The target was the twitching motility protein PilT from Clostridium: MIHVFCKERGSGKTKALVNLANLKTEEAKGNLVYIDDDTRVMLEVDRNIRFICSQDFKIHNYKDFYGFMCGIISKDYDIEAIFIDGILNDICKSNEDMVLLLSKLEYLVDKFHVNFYININCSEREIPEEIKKICSLAPNY

The starting design was a 68-residue minibinder: QNKFTFLESQEQVIMYMIENLNPAKFSLKTLKRFLKILKENVDKLSPKARKLAEEAIKEVEKLIKQKQ

The site combined a sheet edge, a helix face and the target's C-terminal tail. A short binder strand, T5 to L7, made backbone hydrogen bonds with target I2, V4 and C6 on one side and target S136 and A138 on the other. The binder's first two helices covered the target helix bearing L20, L23 and E26, while its first and third helices met target Y141. All structures and binding effects described here came from computation rather than experiment.

## Mutant 1: N2->S, M15->F, M17->I

With N2->S, M15->F and M17->I, predicted binding weakened. In the starting design, binder N2 had rested against target S136, M15 against target Y141, and M17 against target L20 and L23. The mutant could not be placed reliably, so its contacts offered no explanation. Flexible methionines may have fitted where stiffer side chains could not, but no single edit could be blamed. The starting design remained the running best.

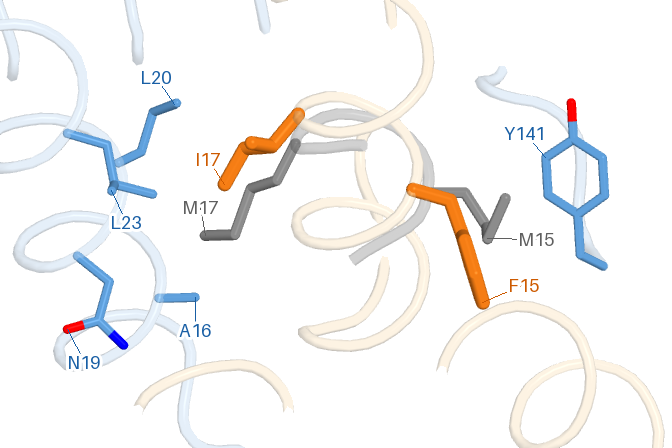
Binder M17->I and M15->F, with old side chains in gray, new ones in orange, and target A16, N19, L20, L23 and Y141 in blue. In every panel, a dashed line is a polar contact in that particular model; the text counts only contacts that most of the models share.

## Mutant 2: K3->L, F6->L, E8->F

Introducing K3->L, F6->L and E8->F increased the binder's predicted affinity. Position 3 gave up its salt bridges to target E106 and D110, and the smaller L6 lost target I131, though both kept their backbone bonds. Binder E8 had touched only target I127, whereas F8 also reached target C6, E124 and L137. Covering this largely nonpolar patch with a ring plausibly outweighed the losses, although that edit was not tested alone. All three were carried forward.

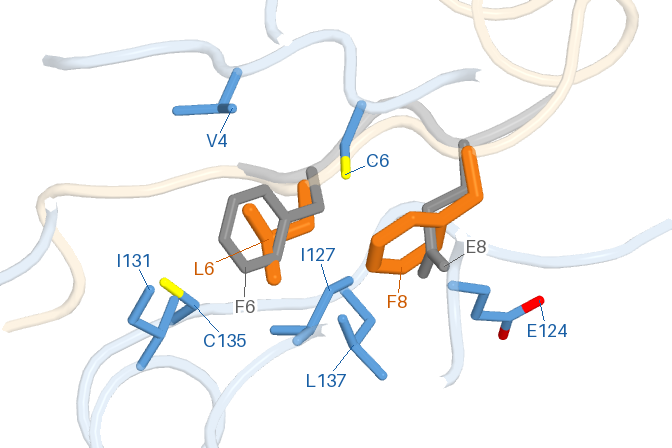
Binder F6->L and E8->F among target V4, C6, E124, I127, I131 and L137.

## Mutant 3: Q12->V, Y16->E, I37->L

Once Q12->V, Y16->E and I37->L were made, the binder was expected to grip far more loosely than the running best. Binder Q12 had hydrogen-bonded to target A138 and N140, Y16 had bonded to target H3 and Y117, and I37 had lain against target N19 and L23. No dependable model of the new complex emerged. Valine cannot make side-chain hydrogen bonds and glutamate lacks tyrosine's ring, so either might have contributed. The edits were dropped.

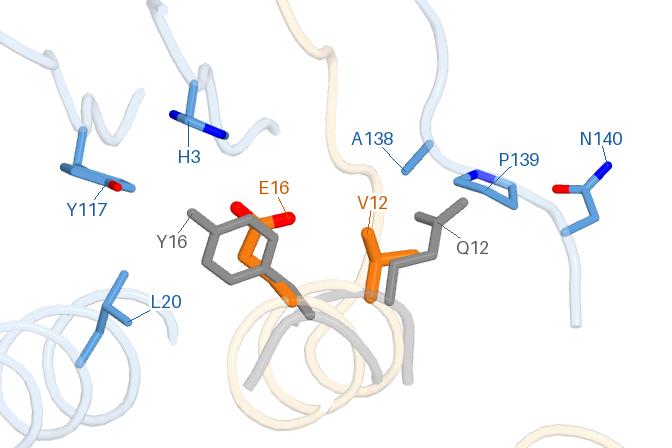
Binder Y16->E and Q12->V with target H3, L20, Y117, A138 and N140.

## Mutant 4: L7->F

The L7->F mutant, modelled in complex with the target, appeared to be a much stronger binder. This strand residue kept its backbone bonds to target V4 and C6 and its packing against target F5 and A138, and the ring now reached target H3 as well. A broad aromatic face probably filled the space beside the histidine and phenylalanine better than leucine had. Although binder F26 lost contact with target L23, the mutant became the running best.

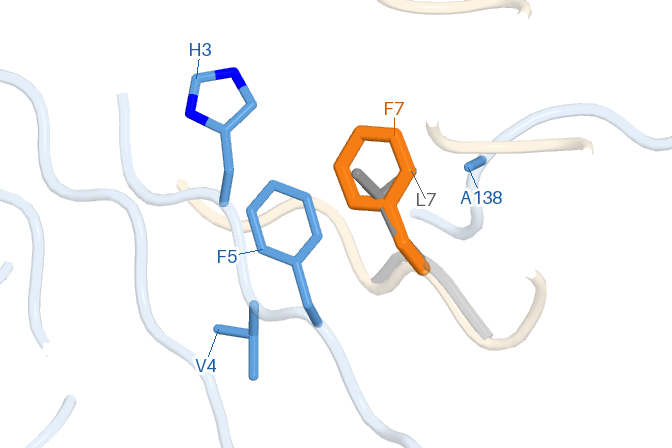
Binder L7->F beside target H3, V4, F5 and A138.

## Mutant 5: T5->V, L6->F

In the mutant carrying T5->V and L6->F, the predicted interaction was essentially preserved. Both strand residues retained their backbone bonds. Binder V5 added a contact with target M1, while F6 gained target C6, I127 and I131 but lost L137. Elsewhere, a hydrogen bond from binder Q10 to target K7 disappeared. Gains and losses may have cancelled, with position 6 apparently accepting either large hydrophobic residue. The running best stayed as it was.

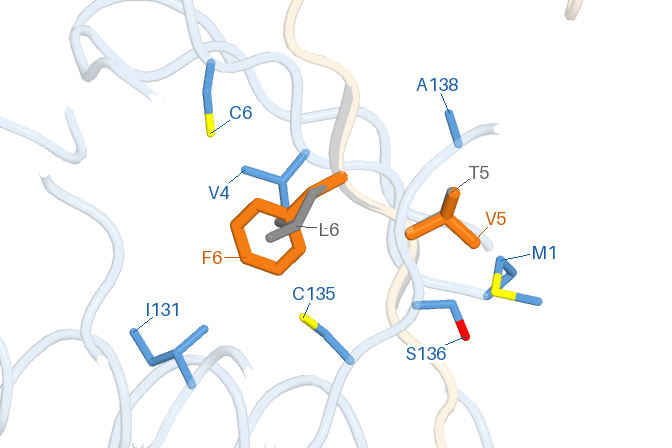
Binder L6->F and T5->V with target M1, V4, C6, I131 and A138.

## Mutant 6: N2->S, L3->F, L6->S

With N2->S, L3->F and L6->S, computed binding weakened. Binder S2 still hydrogen-bonded to target S136, and F3 spread over target L102, S103, E106 and I134, moving its backbone bond from target I2 to I134. Binder S6 kept its backbone bonds but no longer packed against target V4, C135 and L137. A small polar residue in that hydrophobic pocket was the likeliest cost. None of the edits was kept.

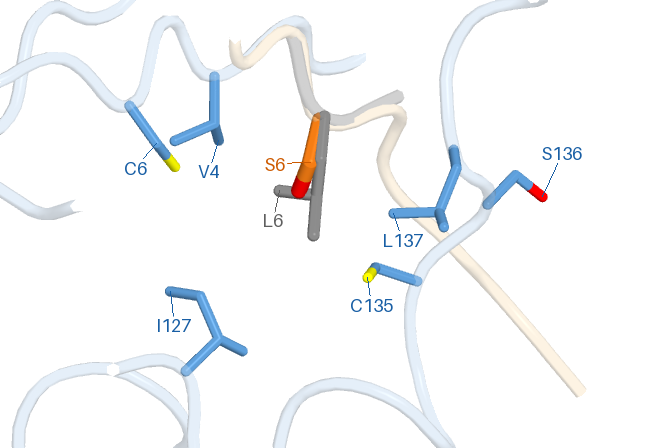
Binder L6->S facing target V4, C6, I127, C135 and L137.

## Mutant 7: F26->N

Introducing F26->N lowered the predicted affinity. In the loop before the second helix, binder F26 had only grazed target L23, E26 and E27, and asparagine was similarly peripheral. Farther away, binder E40 lost a salt bridge to target K15, while F4 and L6 gained some packing. These contacts did not clearly explain the result, and phenylalanine was retained.

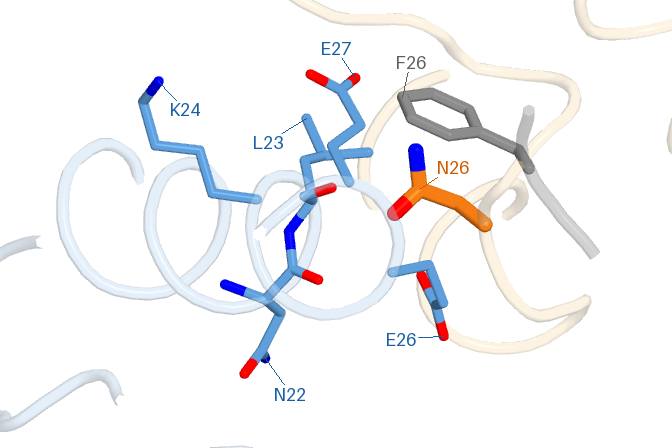
Binder F26->N near target L23, E26 and E27.

## Mutant 8: F4->Y, K25->R, E40->K

Once F4->Y, K25->R and E40->K were made, the modelled grip was looser than that of the running best. Binder Y4 added hydrogen bonds to target E106 and the backbone of target L102, and R25 stayed at the fringe. In the second helix, K40 lost the salt bridge to target K15. Reversing that charge may have hurt, as may the cost of burying tyrosine's hydroxyl. The edits were set aside.

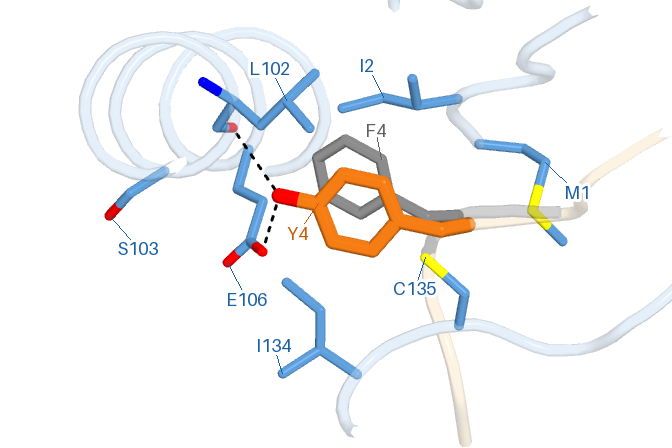
Binder F4->Y among target I2, L102, E106, I134 and C135.

## Mutant 9: L3->M, L6->E

Modelled with the target, the mutant bearing L3->M and L6->E seemed a far weaker binder. It also sat differently: E6 left the pocket of target V4, C135 and L137, and its backbone paired with target I2 and V4 instead of S136 and A138. Binder M3 lost its backbone bond and scarcely reached target E106. The penalty for burying a charge probably pushed the strand out of register. Neither edit was kept.

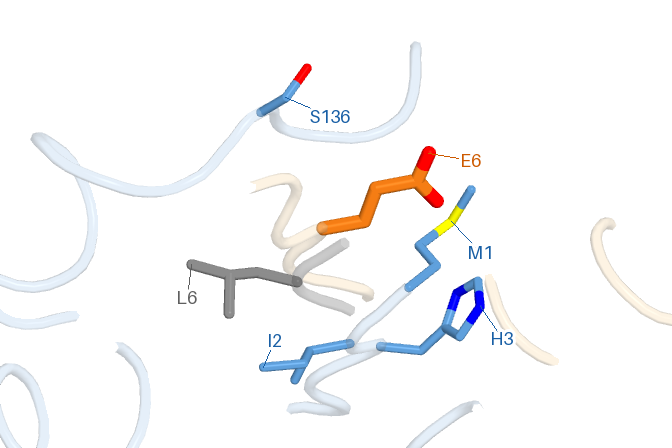
Binder L6->E, with the old binder laid onto the new pose, near target M1, I2, H3 and S136.

## Mutant 10: L3->R, N20->M, F34->R

In the mutant with L3->R, N20->M and F34->R, the computed interaction was greatly weakened. Binder R3 formed a salt bridge with target E106 but lost its backbone bond to target I2, and position 20 remained marginal. In the second helix, F34 had covered target L23, which R34 hardly met. Arginine likely suited that nonpolar surface poorly, though the lost backbone bond could also have mattered. The running best was unchanged.

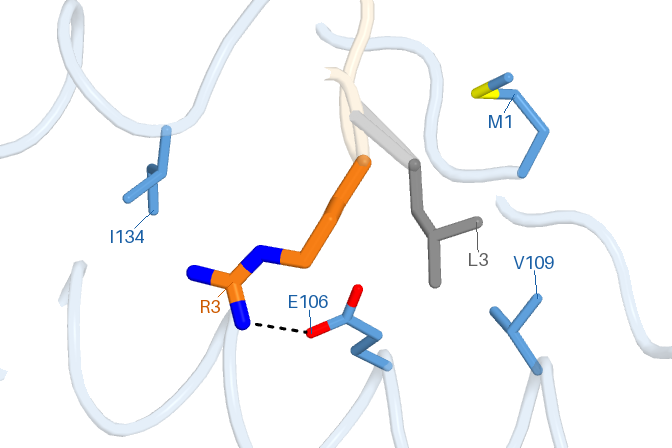
Binder L3->R with target M1, E106, V109 and I134.

## Mutant 11: F7->L, A49->L, L52->Y

With F7->L, A49->L and L52->Y, predicted binding fell sharply. Returning to leucine at binder position 7 removed the contact with target H3, undoing the favorable edit of mutant 4. In the third helix, L49 still touched target Y141, but Y52 found no stable partner, and nearby binder S46 lost its bond to the Y141 backbone. Both regions probably contributed, and the edits were discarded.

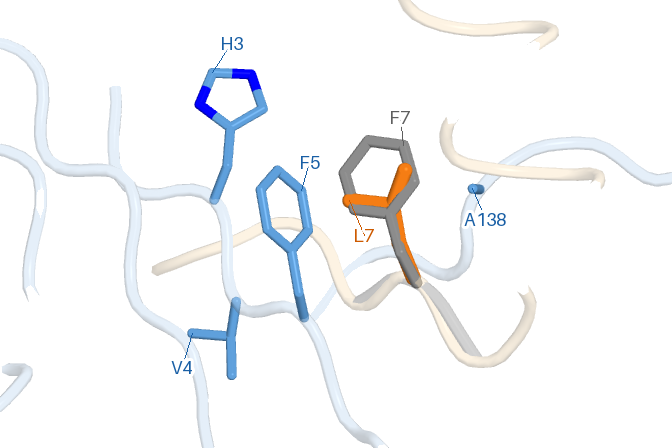
Binder F7->L beside target H3, V4, F5 and A138.

## Mutant 12: A49->L

Introducing A49->L alone decreased the computed affinity. Leucine packed against target Y141 as alanine had, but binder L52, a helical turn away, lost its own contact with that ring. The small alanine seemingly left room for the tyrosine to settle against the third helix, so it was retained.

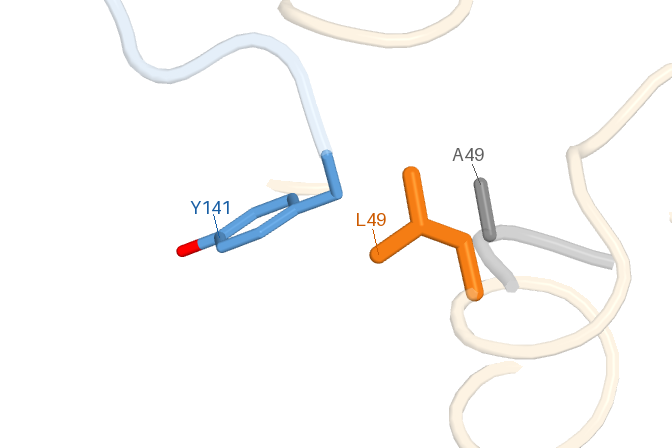
Binder A49->L next to target Y141.

## Mutant 13: F7->I, Q10->W, S27->N

Once F7->I, Q10->W and S27->N were made, the binder was predicted to hold the target much more loosely. Binder I7 kept its backbone bonds and its contact with target F5 but lost target H3 and A138. Binder W10 traded a hydrogen bond with target K7 for packing against target A16. Binder N27 maintained the bonds to target E26, although neighboring T30 lost its own. The result again fitted a preference for a ring at position 7, without isolating it. Nothing was carried forward.

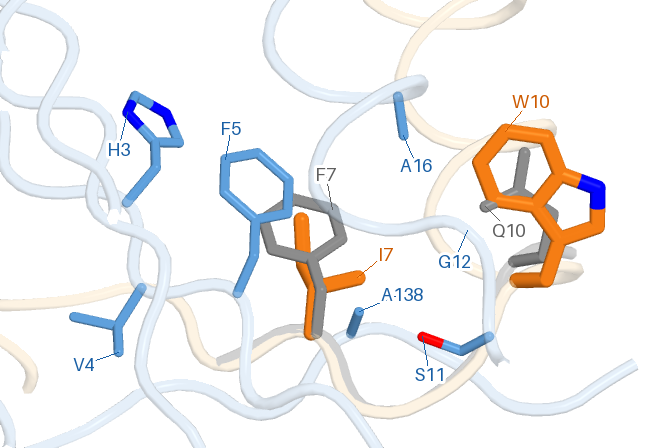
Binder F7->I and Q10->W with target H3, F5, A16 and A138.

## Mutant 14: F4->A, L21->F

The mutant combining F4->A and L21->F appeared, in the modelled complex, to be a stronger binder. Binder A4 gave up target L102, E106 and C135 but still touched target I2 and kept its backbone bond to target S136. Adjacent binder L3 now reached target L102 and S103, perhaps using the vacated space. In the loop after the first helix, F21 added target L20 and K24 to the existing contacts with target L23 and E27. Either the repacking or the wider coverage of the target helix could explain the gain. Both edits joined the running best.

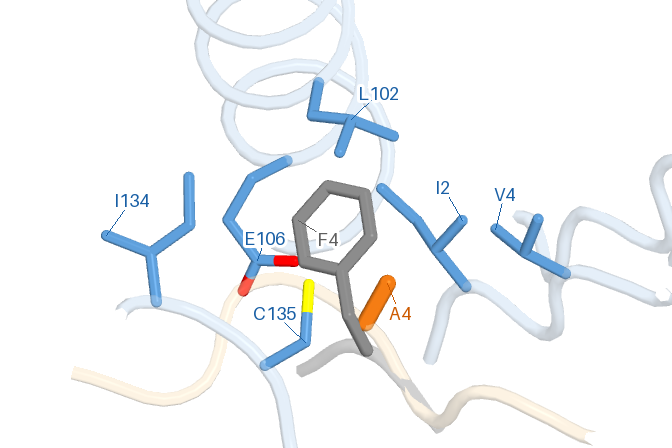
Binder F4->A among target I2, L102, E106, I134 and C135.

## Mutant 15: Q12->F

In the Q12->F mutant, the predicted interaction was severely weakened. From the first helix, glutamine had hydrogen-bonded to target N140 and the backbone of target A138. Phenylalanine lay against target N140 and Y141 but could make neither bond, and binder A49 lost contact with target Y141. This stretch of the tail apparently needed a polar partner more than added nonpolar surface. Glutamine stayed.

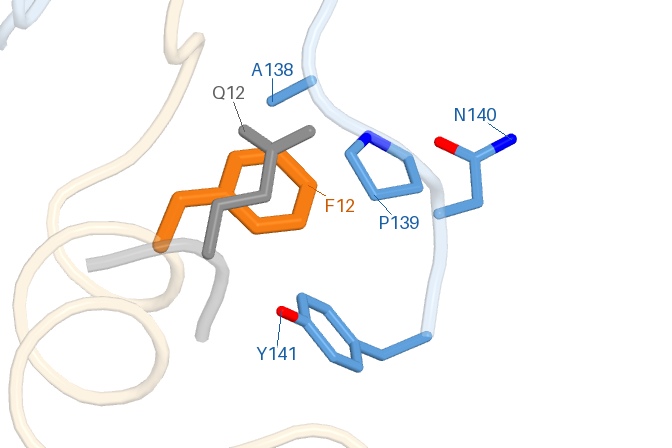
Binder Q12->F along target A138, P139, N140 and Y141.

## Mutant 16: L3->I, T5->V, K48->Y

With L3->I, T5->V and K48->Y, predicted binding held about steady. Binder I3 kept leucine's contacts with target L102, E106 and I134 but lost target S103. Binder V5 again added target M1, and Y48 leaned on target Y141 as lysine had. The replacements seemed to do much the same work as the originals and were not adopted.

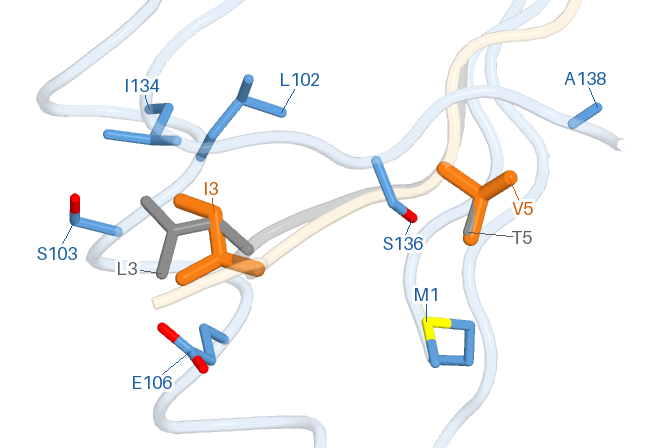
Binder T5->V and L3->I with target M1, L102, S103, E106, I134 and A138.

## The final design and the target's preferences

The best design overall was mutant 14, which carried K3->L, F4->A, F6->L, L7->F, E8->F and L21->F. Its interface was modelled with confidence, and it was predicted to bind far better than the starting design.

Its sequence was: QNLATLFFSQEQVIMYMIENFNPAKFSLKTLKRFLKILKENVDKLSPKARKLAEEAIKEVEKLIKQKQ

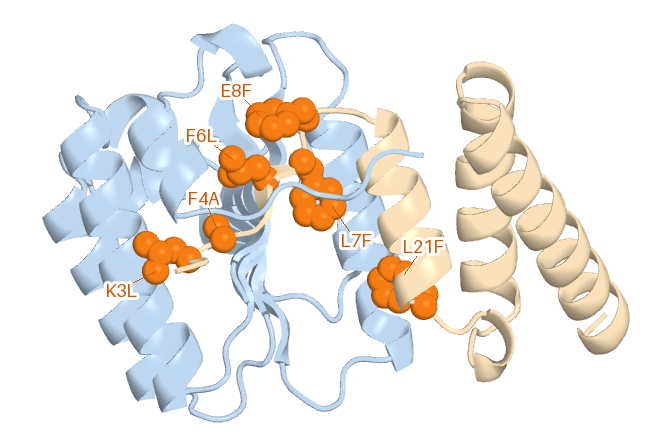
The final complex, with the target in pale blue, the binder in pale orange and the side chains that differ from the start as orange spheres.

The predictions favored a binder strand paired between the target's first strand and its tail, carrying large hydrophobic side chains. The clearest case was phenylalanine at binder position 7, against target H3 and F5. Evidence from combined edits supported leucine or phenylalanine at position 6, phenylalanine at 8, and alanine at 4 together with phenylalanine at 21. Binder positions 3, 5 and 48 tolerated some variation.

Around the strand, the predictions favored hydrogen-bonding glutamine at binder position 12, a small residue at 49 beside target Y141 and, for unclear reasons, phenylalanine at 26. Less directly, they supported keeping binder Y16 against target H3 and Y117, binder F34 over target L23, and binder E40 opposite target K15. The changes to avoid were polar or charged residues at the binder's nonpolar contacts, notably positions 6 and 34, loss of the ring at 7, and added bulk that displaced hydrogen bonds or crowded the target's tail.